Client: The target is a YdbC family protein from Alkalihalobacillus. Its site combines exposed strands with neighboring helices, and the binder is an 85-residue minibinder.

Target sequence: MLLKKIICTVRSGQEETFSIGQEQWKAIENCPGFIAQIGGWVKGRENVAMIAAAWDDLPSYKEFMENAHDPIYERTGQEGTIEKIEVRLDDSDGQGETILNEWLKSQNVSLEQEWSIGT

Starting binder: NINIELTADNEDVVDDLLEILQKAAKGEISPSAARFMIDQIEENASDLPSIKKRAEEKLKERGFPNLSFKEFVEILKELLKEFSQ

Co-folded model of the target and the binder:
Amino acid sequence: MLLKKIICTVRSGQEETFSIGQEQWKAIENCPGFIAQIGGWVKGRENVAMIAAAWDDLPSYKEFMENAHDPIYERTGQEGTIEKIEVRLDDSDGQGETILNEWLKSQNVSLEQEWSIGT
Amino acid sequence: NINIELTADNEDVVDDLLEILQKAAKGEISPSAARFMIDQIEENASDLPSIKKRAEEKLKERGFPNLSFKEFVEILKELLKEFSQ
């Protein structure tokens, strides 16, 4: 199982635009190999968003990134709201949704229900 | 475990990547360290379509009008293998 961990520093005053755009990622729900995606705002750092996603494997994730990601991203309008981004990919033998929740809880993230996909 | 955050306003990620390659060629960093930095910048840039488009515009300005960002990074990785011997 592949984990994708995203940390976004969102431009001050753009948080609502970012959040509305994040909801548009529901379009990935039926992508081959997609498992789940959840995220939210870091408590006490309200311009920092964290998103965690689970994919079956690296090939499924790469197919998504090559064929589907950029058109969806352009429709969200999120790019103009982002000041900084960090993306990490990790392998995991754990359970998909459980590991995503554990990581976000450890980062003190308040989950946004409208950002949840595949849950 | 080197965290390379990508600023969305970065005007010249092509120069950043070329500098990494140049440092590896001079022996200032190891080929494996250079590869890690290039991979991390590539991964961050994959989630920001405007960074990729801006990089391709810079490549066109440098005389490579048909070179995609992905192809550019692949070329850098191949060149880096030649330094590893």

Consultant: Every structure and binding effect we discuss is computed, and none is measured. Each variant builds on the best design so far and is compared with it.

Client: Take A8E/Q40F/L48M/P49H. The binder's Ala8 and Gln40 hydrogen-bond to the target backbone at Glu83 and Val87. Leu48 rests on target Ile85, and Pro49 on Asp70 and Tyr73.

Consultant: Predicted binding is sharply reduced, and no reliable binding arrangement emerges. Both strand and helix contacts are altered, so no single substitution can be blamed.

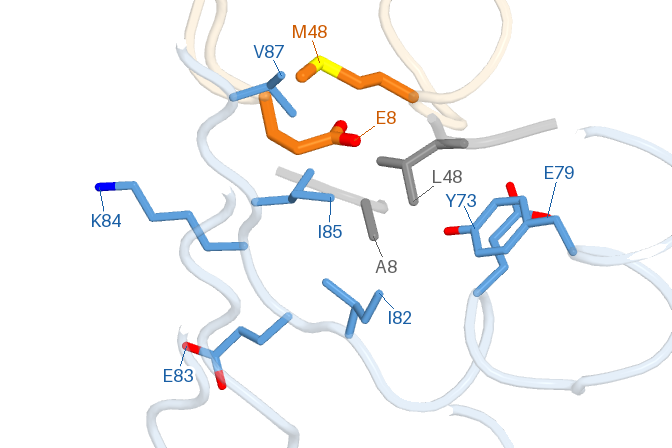
L48M and A8E, old side chains gray and new ones orange, with target residues including Tyr73, Glu83 and Ile85 in blue. Each close-up shows one of several predicted models, with close polar atoms joined by dashes; the description keeps to bonds found in a majority of the models.

Client: What about D47W/L48M? Binder Asp47 forms a salt bridge with target Lys4 and touches Val87, while Leu48 meets Ile85.

Consultant: Again predicted binding is greatly reduced, with the binder's placement uncertain. Tryptophan may be too bulky beside target Lys4, though L48M, shared with the previous variant, could be responsible.

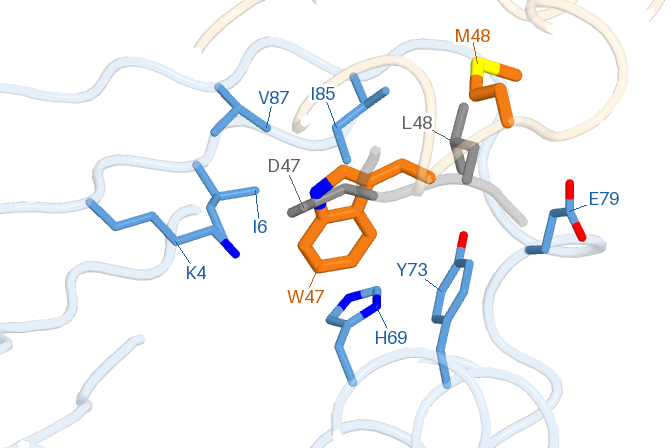
D47W and L48M near target Lys4, Ile85 and Val87.

Client: And S46D/P49M? Binder Ser46 grazes target Met65, His69 and Asp70, and Pro49 lies against Asp70 and Tyr73.

Consultant: This pair strongly reduces predicted binding and leaves no dependable complex. The aspartate might repel target Asp70, or proline's rigid ring might be needed to shape the start of the binder's third helix.

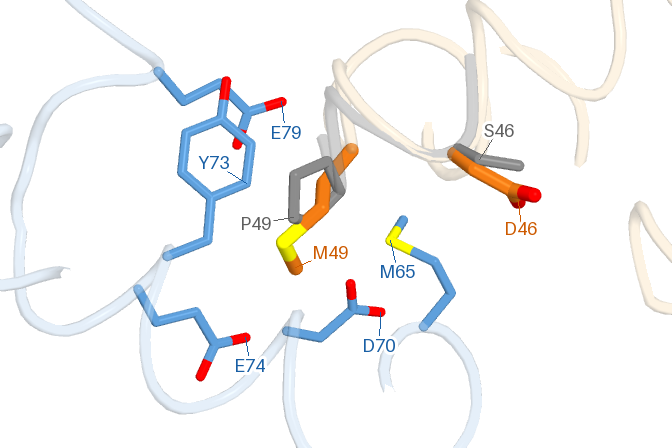
P49M and S46D near target Met65, Asp70 and Tyr73.

Client: How does N44A/K53R fare? Asn44, in the binder's second helix, hydrogen-bonds to the backbone of target Val87. Lys53 only brushes target Glu74.

Consultant: Predicted binding is greatly improved, making this the best design so far. Ala44 lightly touches target Ile85 and Val87, and Arg53 has no stable partner. Binder Leu48 gains contact with target Ile82, while Gln40 loses its hydrogen bond. A smaller residue at 44 may let the helix settle against the strand, although neither substitution is tested alone.

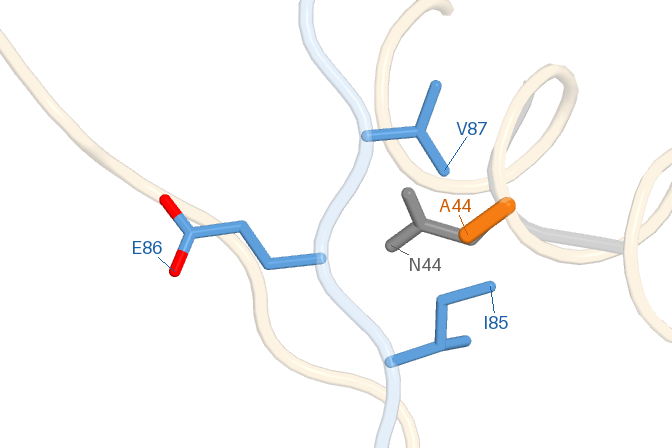
N44A beside target Ile85, Glu86 and Val87.

Client: Consider E5W/L48N/P49R/K70D. Binder Glu5 and Lys70 form salt bridges with target Lys84 and Glu66. Leu48 contacts target Ile82 and Ile85, and Pro49 still meets Asp70 and Tyr73.

Consultant: There is a large reduction in predicted binding, and the new contacts cannot be trusted. Giving up charge pairs while making nonpolar contact residues polar plausibly removes too much at once.

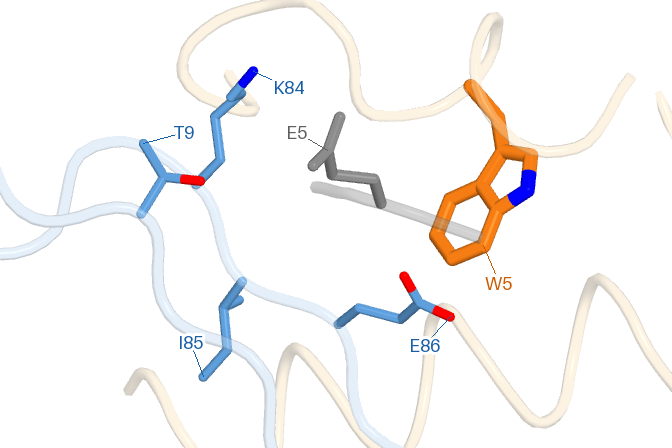
E5W laid onto the earlier design's pose, near target Thr9, Lys84, Ile85 and Glu86.

Client: What does T7D do? Thr7, in the binder's opening loop, leans on target Lys84.

Consultant: It improves predicted binding and is carried forward. Asp7 keeps that contact, and its negative charge probably suits the lysine, though no salt bridge appears.

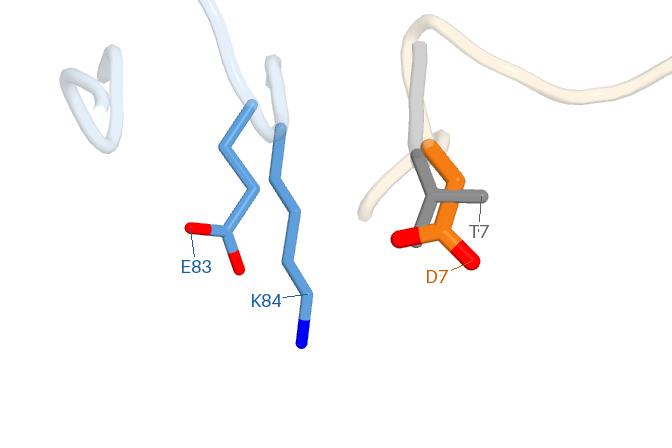
T7D beside target Glu83 and Lys84.

Client: And A44L? Binder Ala44 just reaches target Ile85 and Val87.

Consultant: Predicted binding is severely reduced, with no convincing docked arrangement. Since alanine also fares better than asparagine, the likely explanation is limited room. A light contact beside hydrophobic residues need not mean there is a cavity to fill.

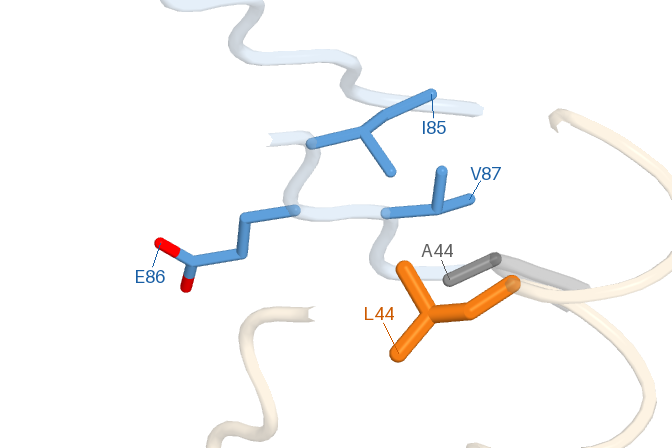
A44L beside target Ile85, Glu86 and Val87.

Client: Next is D9G/L18M/E43H/L48I. Binder Asp9 pairs with target Arg11, and Leu18 has no lasting contact. Glu43 hydrogen-bonds to target Tyr61 and lies on Val87 and Leu89, while Leu48 now touches Tyr73 and Ile85.

Consultant: Predicted binding is essentially unchanged, so these are not kept. Gly9 loses the salt bridge, and Met18 stays out of contact. His43 retains target Val87 and Leu89, and Ile48 retains Ile85. Binder Ala8 shifts its packing from target Glu83 to Ile82. The lost contacts may be minor, or offset by gains.

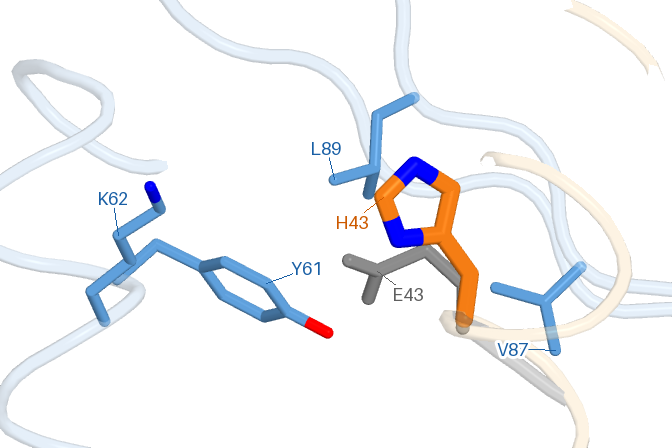
E43H among target Tyr61, Lys62, Val87 and Leu89.

Client: What about K70R? Lys70, in the binder's fourth helix, makes a salt bridge with target Glu66.

Consultant: That leaves predicted binding about the same, and lysine stays. Arginine forms the same bridge, so the two positive side chains seem interchangeable here.

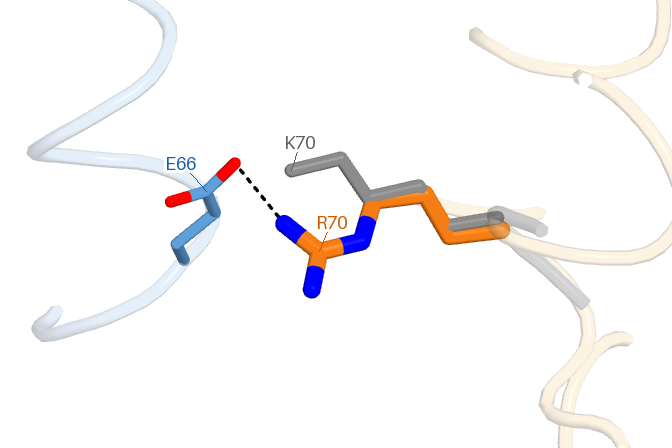
K70R opposite target Glu66.

Client: And I4H/L48K? Binder Ile4 skims target Ile85 and Glu86, and Leu48 sits against Tyr73 and Ile85.

Consultant: Predicted binding is much reduced, and the binder has no well-defined position. Lysine may fit poorly in that largely nonpolar patch, but the histidine's effect cannot be separated out.

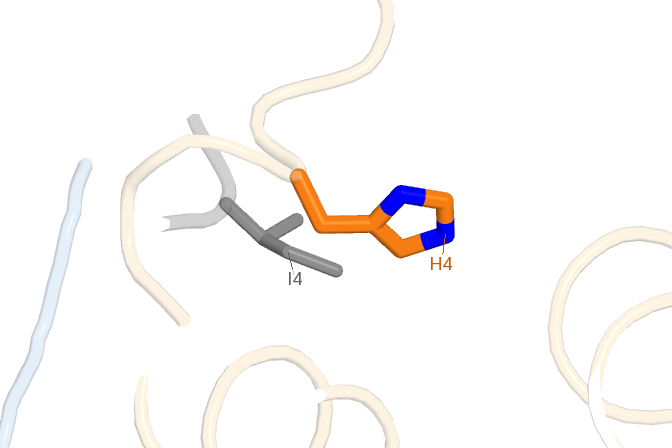
I4H laid onto the earlier design's pose, with no target residue close enough to draw.

Client: How about S46E/D47S/S50K/K70S? Binder Ser46 grazes target Met65, His69 and Asp70. Asp47 pairs with target Lys4 and touches Val87, Ser50 hydrogen-bonds to Glu79, and Lys70 pairs with Glu66.

Consultant: Predicted binding is improved, and all four are kept. Glu46 remains peripheral, Ser47 hydrogen-bonds to target Lys4, and Ser70 loses contact. Lys50 lies against target Glu79, though close to the like charge of Arg11. Binder Glu43, Ala44 and Leu48 gain packing against target Tyr61, Val87 and Glu79, respectively. A closer overall fit may outweigh the lost salt bridges.

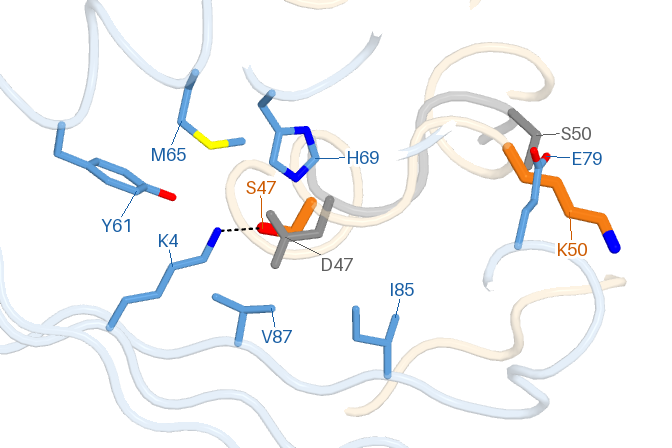
D47S and S50K with target residues including Lys4, Glu79 and Val87.

Client: What happens with N3S? Binder Asn3 rests against target Glu86.

Consultant: Predicted binding is effectively unchanged, so asparagine remains. Ser3 hydrogen-bonds to that glutamate, but such a bond may merely replace one with water.

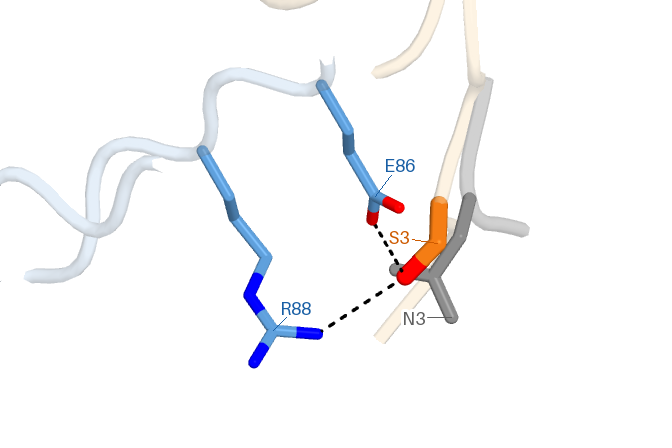
N3S near target Glu86 and Arg88.

Client: Take N1H/Q40N/L48W/R53F. Binder Asn1 brushes target Arg88, and Gln40 brushes Val87 and Arg88. Leu48 nestles among target Tyr73, Glu79, Ile82 and Ile85, and Arg53 now forms a salt bridge with Glu79.

Consultant: Together they reduce predicted binding greatly. His1 has no steady partner, and Asn40 stays marginal. Trp48 hydrogen-bonds to target Tyr73 and keeps both isoleucines, while Phe53 scarcely reaches Asp70. The lost bridge and tryptophan's bulk are both plausible causes.

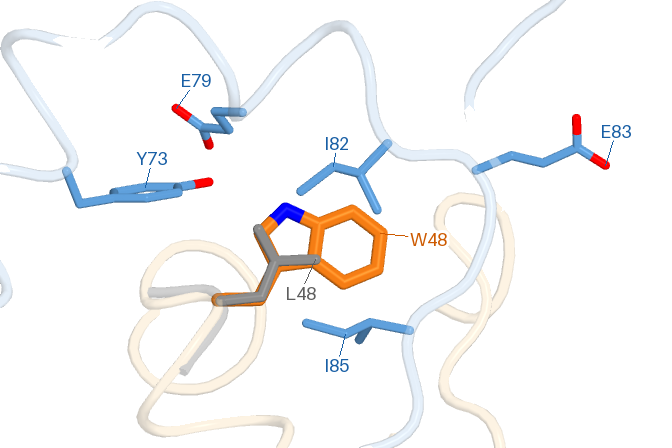
L48W among target Tyr73, Glu79, Ile82 and Ile85.

Client: And E5T/S32E/F36E/E43H? Binder Glu5 touches target Lys84, Ser32 has no regular contact, and Phe36 lies on Arg88. Glu43 contacts target Tyr61, Val87 and Leu89, with a hydrogen bond to the tyrosine and a salt bridge to Lys62.

Consultant: With predicted binding improved, this becomes the best design so far. Thr5 keeps target Lys84 and adds a hydrogen bond to Glu86, which binder Asn3 no longer rests against. Glu32 makes no steady contact, Glu36 hardly reaches target Arg88, and His43 holds only Val87 and Leu89. Threonine favors extended backbones and removes a negative charge near target Glu86, which may help, but its contribution is not isolated.

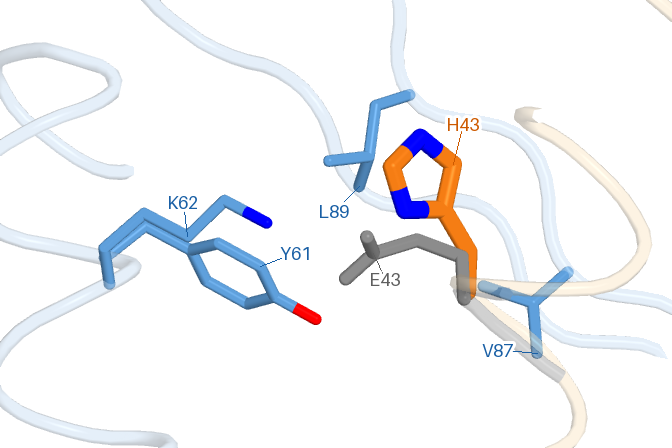
E43H with target Tyr61, Lys62, Val87 and Leu89.

Client: What about E46R/L48E? Binder Glu46 skirts target Met65, His69 and Asp70, while Leu48 contacts Tyr73, Glu79, Ile82 and Ile85.

Consultant: Predicted binding comes out roughly unchanged, and neither is adopted. Arg46 stays at the margin. Glu48 lies against target Tyr73 and Ile85 and hydrogen-bonds to the tyrosine, perhaps making up for lost packing. Position 48 can evidently accept some polarity, at least alongside Arg46.

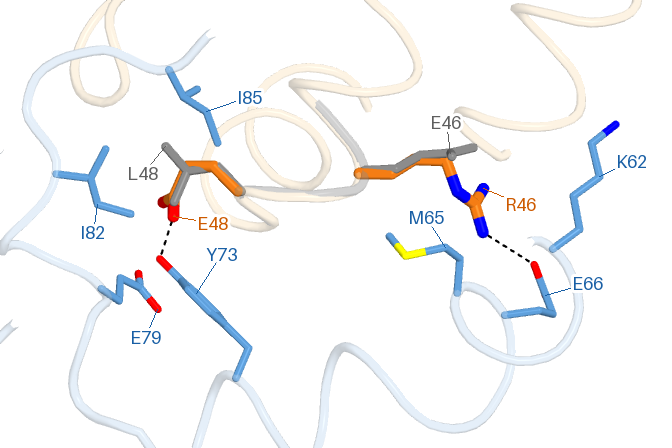
L48E and E46R with target residues including Met65, Glu66, Tyr73 and Ile85.

Client: Consider N3F/A8W/D9F/R53Y. Binder Asn3 now hydrogen-bonds to target Arg88, and Ala8 touches Glu83 and pairs with its backbone. Asp9 and Arg53 form salt bridges with target Arg11 and Glu79.

Consultant: Predicted binding is reduced by a wide margin. Phe3 meets target Ile7 and Glu86, and Tyr53 hydrogen-bonds to Asp70, but Trp8 and Phe9 lose hold of the target. The new contacts probably cannot replace the backbone pairing and salt bridges.

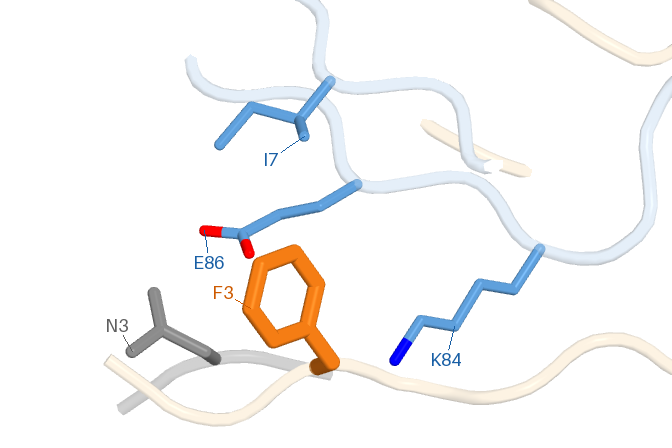
N3F near target Ile7, Lys84 and Glu86, with the old binder laid onto the new pose.

Client: And K50P? Binder Lys50 lies against target Glu79, near the positive Arg11.

Consultant: Predicted binding is practically unchanged, so lysine stays. Pro50 touches target Tyr73 and Glu79 and removes the like-charge pairing, which suggests that lysine's charge has little net effect.

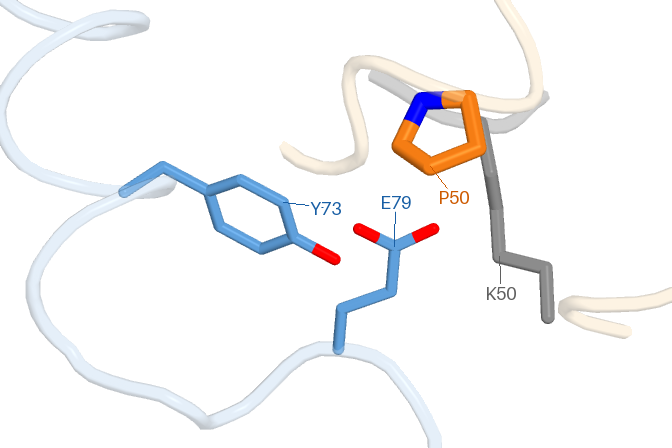
K50P beside target Tyr73 and Glu79.

Client: Which design is best overall?

Consultant: The one combining N44A/K53R, T7D, S46E/D47S/S50K/K70S and E5T/S32E/F36E/E43H. Its predicted binding is greatly improved over the start, and its interface is modelled with confidence.

Final binder: NINITLDADNEDVVDDLLEILQKAAKGEISPEAAREMIDQIEHAAESLPKIKRRAEEKLKERGFPNLSFSEFVEILKELLKEFSQ

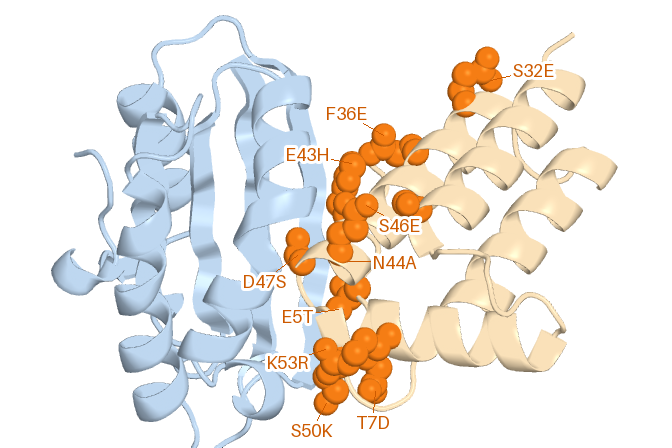
The final complex, target pale blue and binder pale orange, with side chains that differ from the start as orange spheres.

Client: So what does this target want from a binder?

Consultant: The predictions favor an extended segment along the target's strand, with binder Leu6 and Ala8 pairing backbone to backbone with target Ile85 and Glu83. Compact polar or acidic side chains suit this stretch: Thr5, Asp7 and Asp9 face target Glu86, Lys84 and Arg11.

On the binder's second helix, they favor a small Ala44 against target Val87, a residue at 43 that covers Val87 and Leu89, and a small polar partner at 47 for Lys4. Binder Leu48 and Pro49 cover the patch around target Tyr73, while positive Lys52 and Arg53 pair with target Asp70 and Glu79. Binder positions 50 and 70 appear tolerant.

The clearest thing to avoid is bulk at binder position 44. Replacing Pro49, putting large residues at 8, or placing aromatics at 47 or 53 also accompanies large predicted losses, though always with other substitutions. The same holds for most replacements of Leu48, with isoleucine and glutamate the exceptions.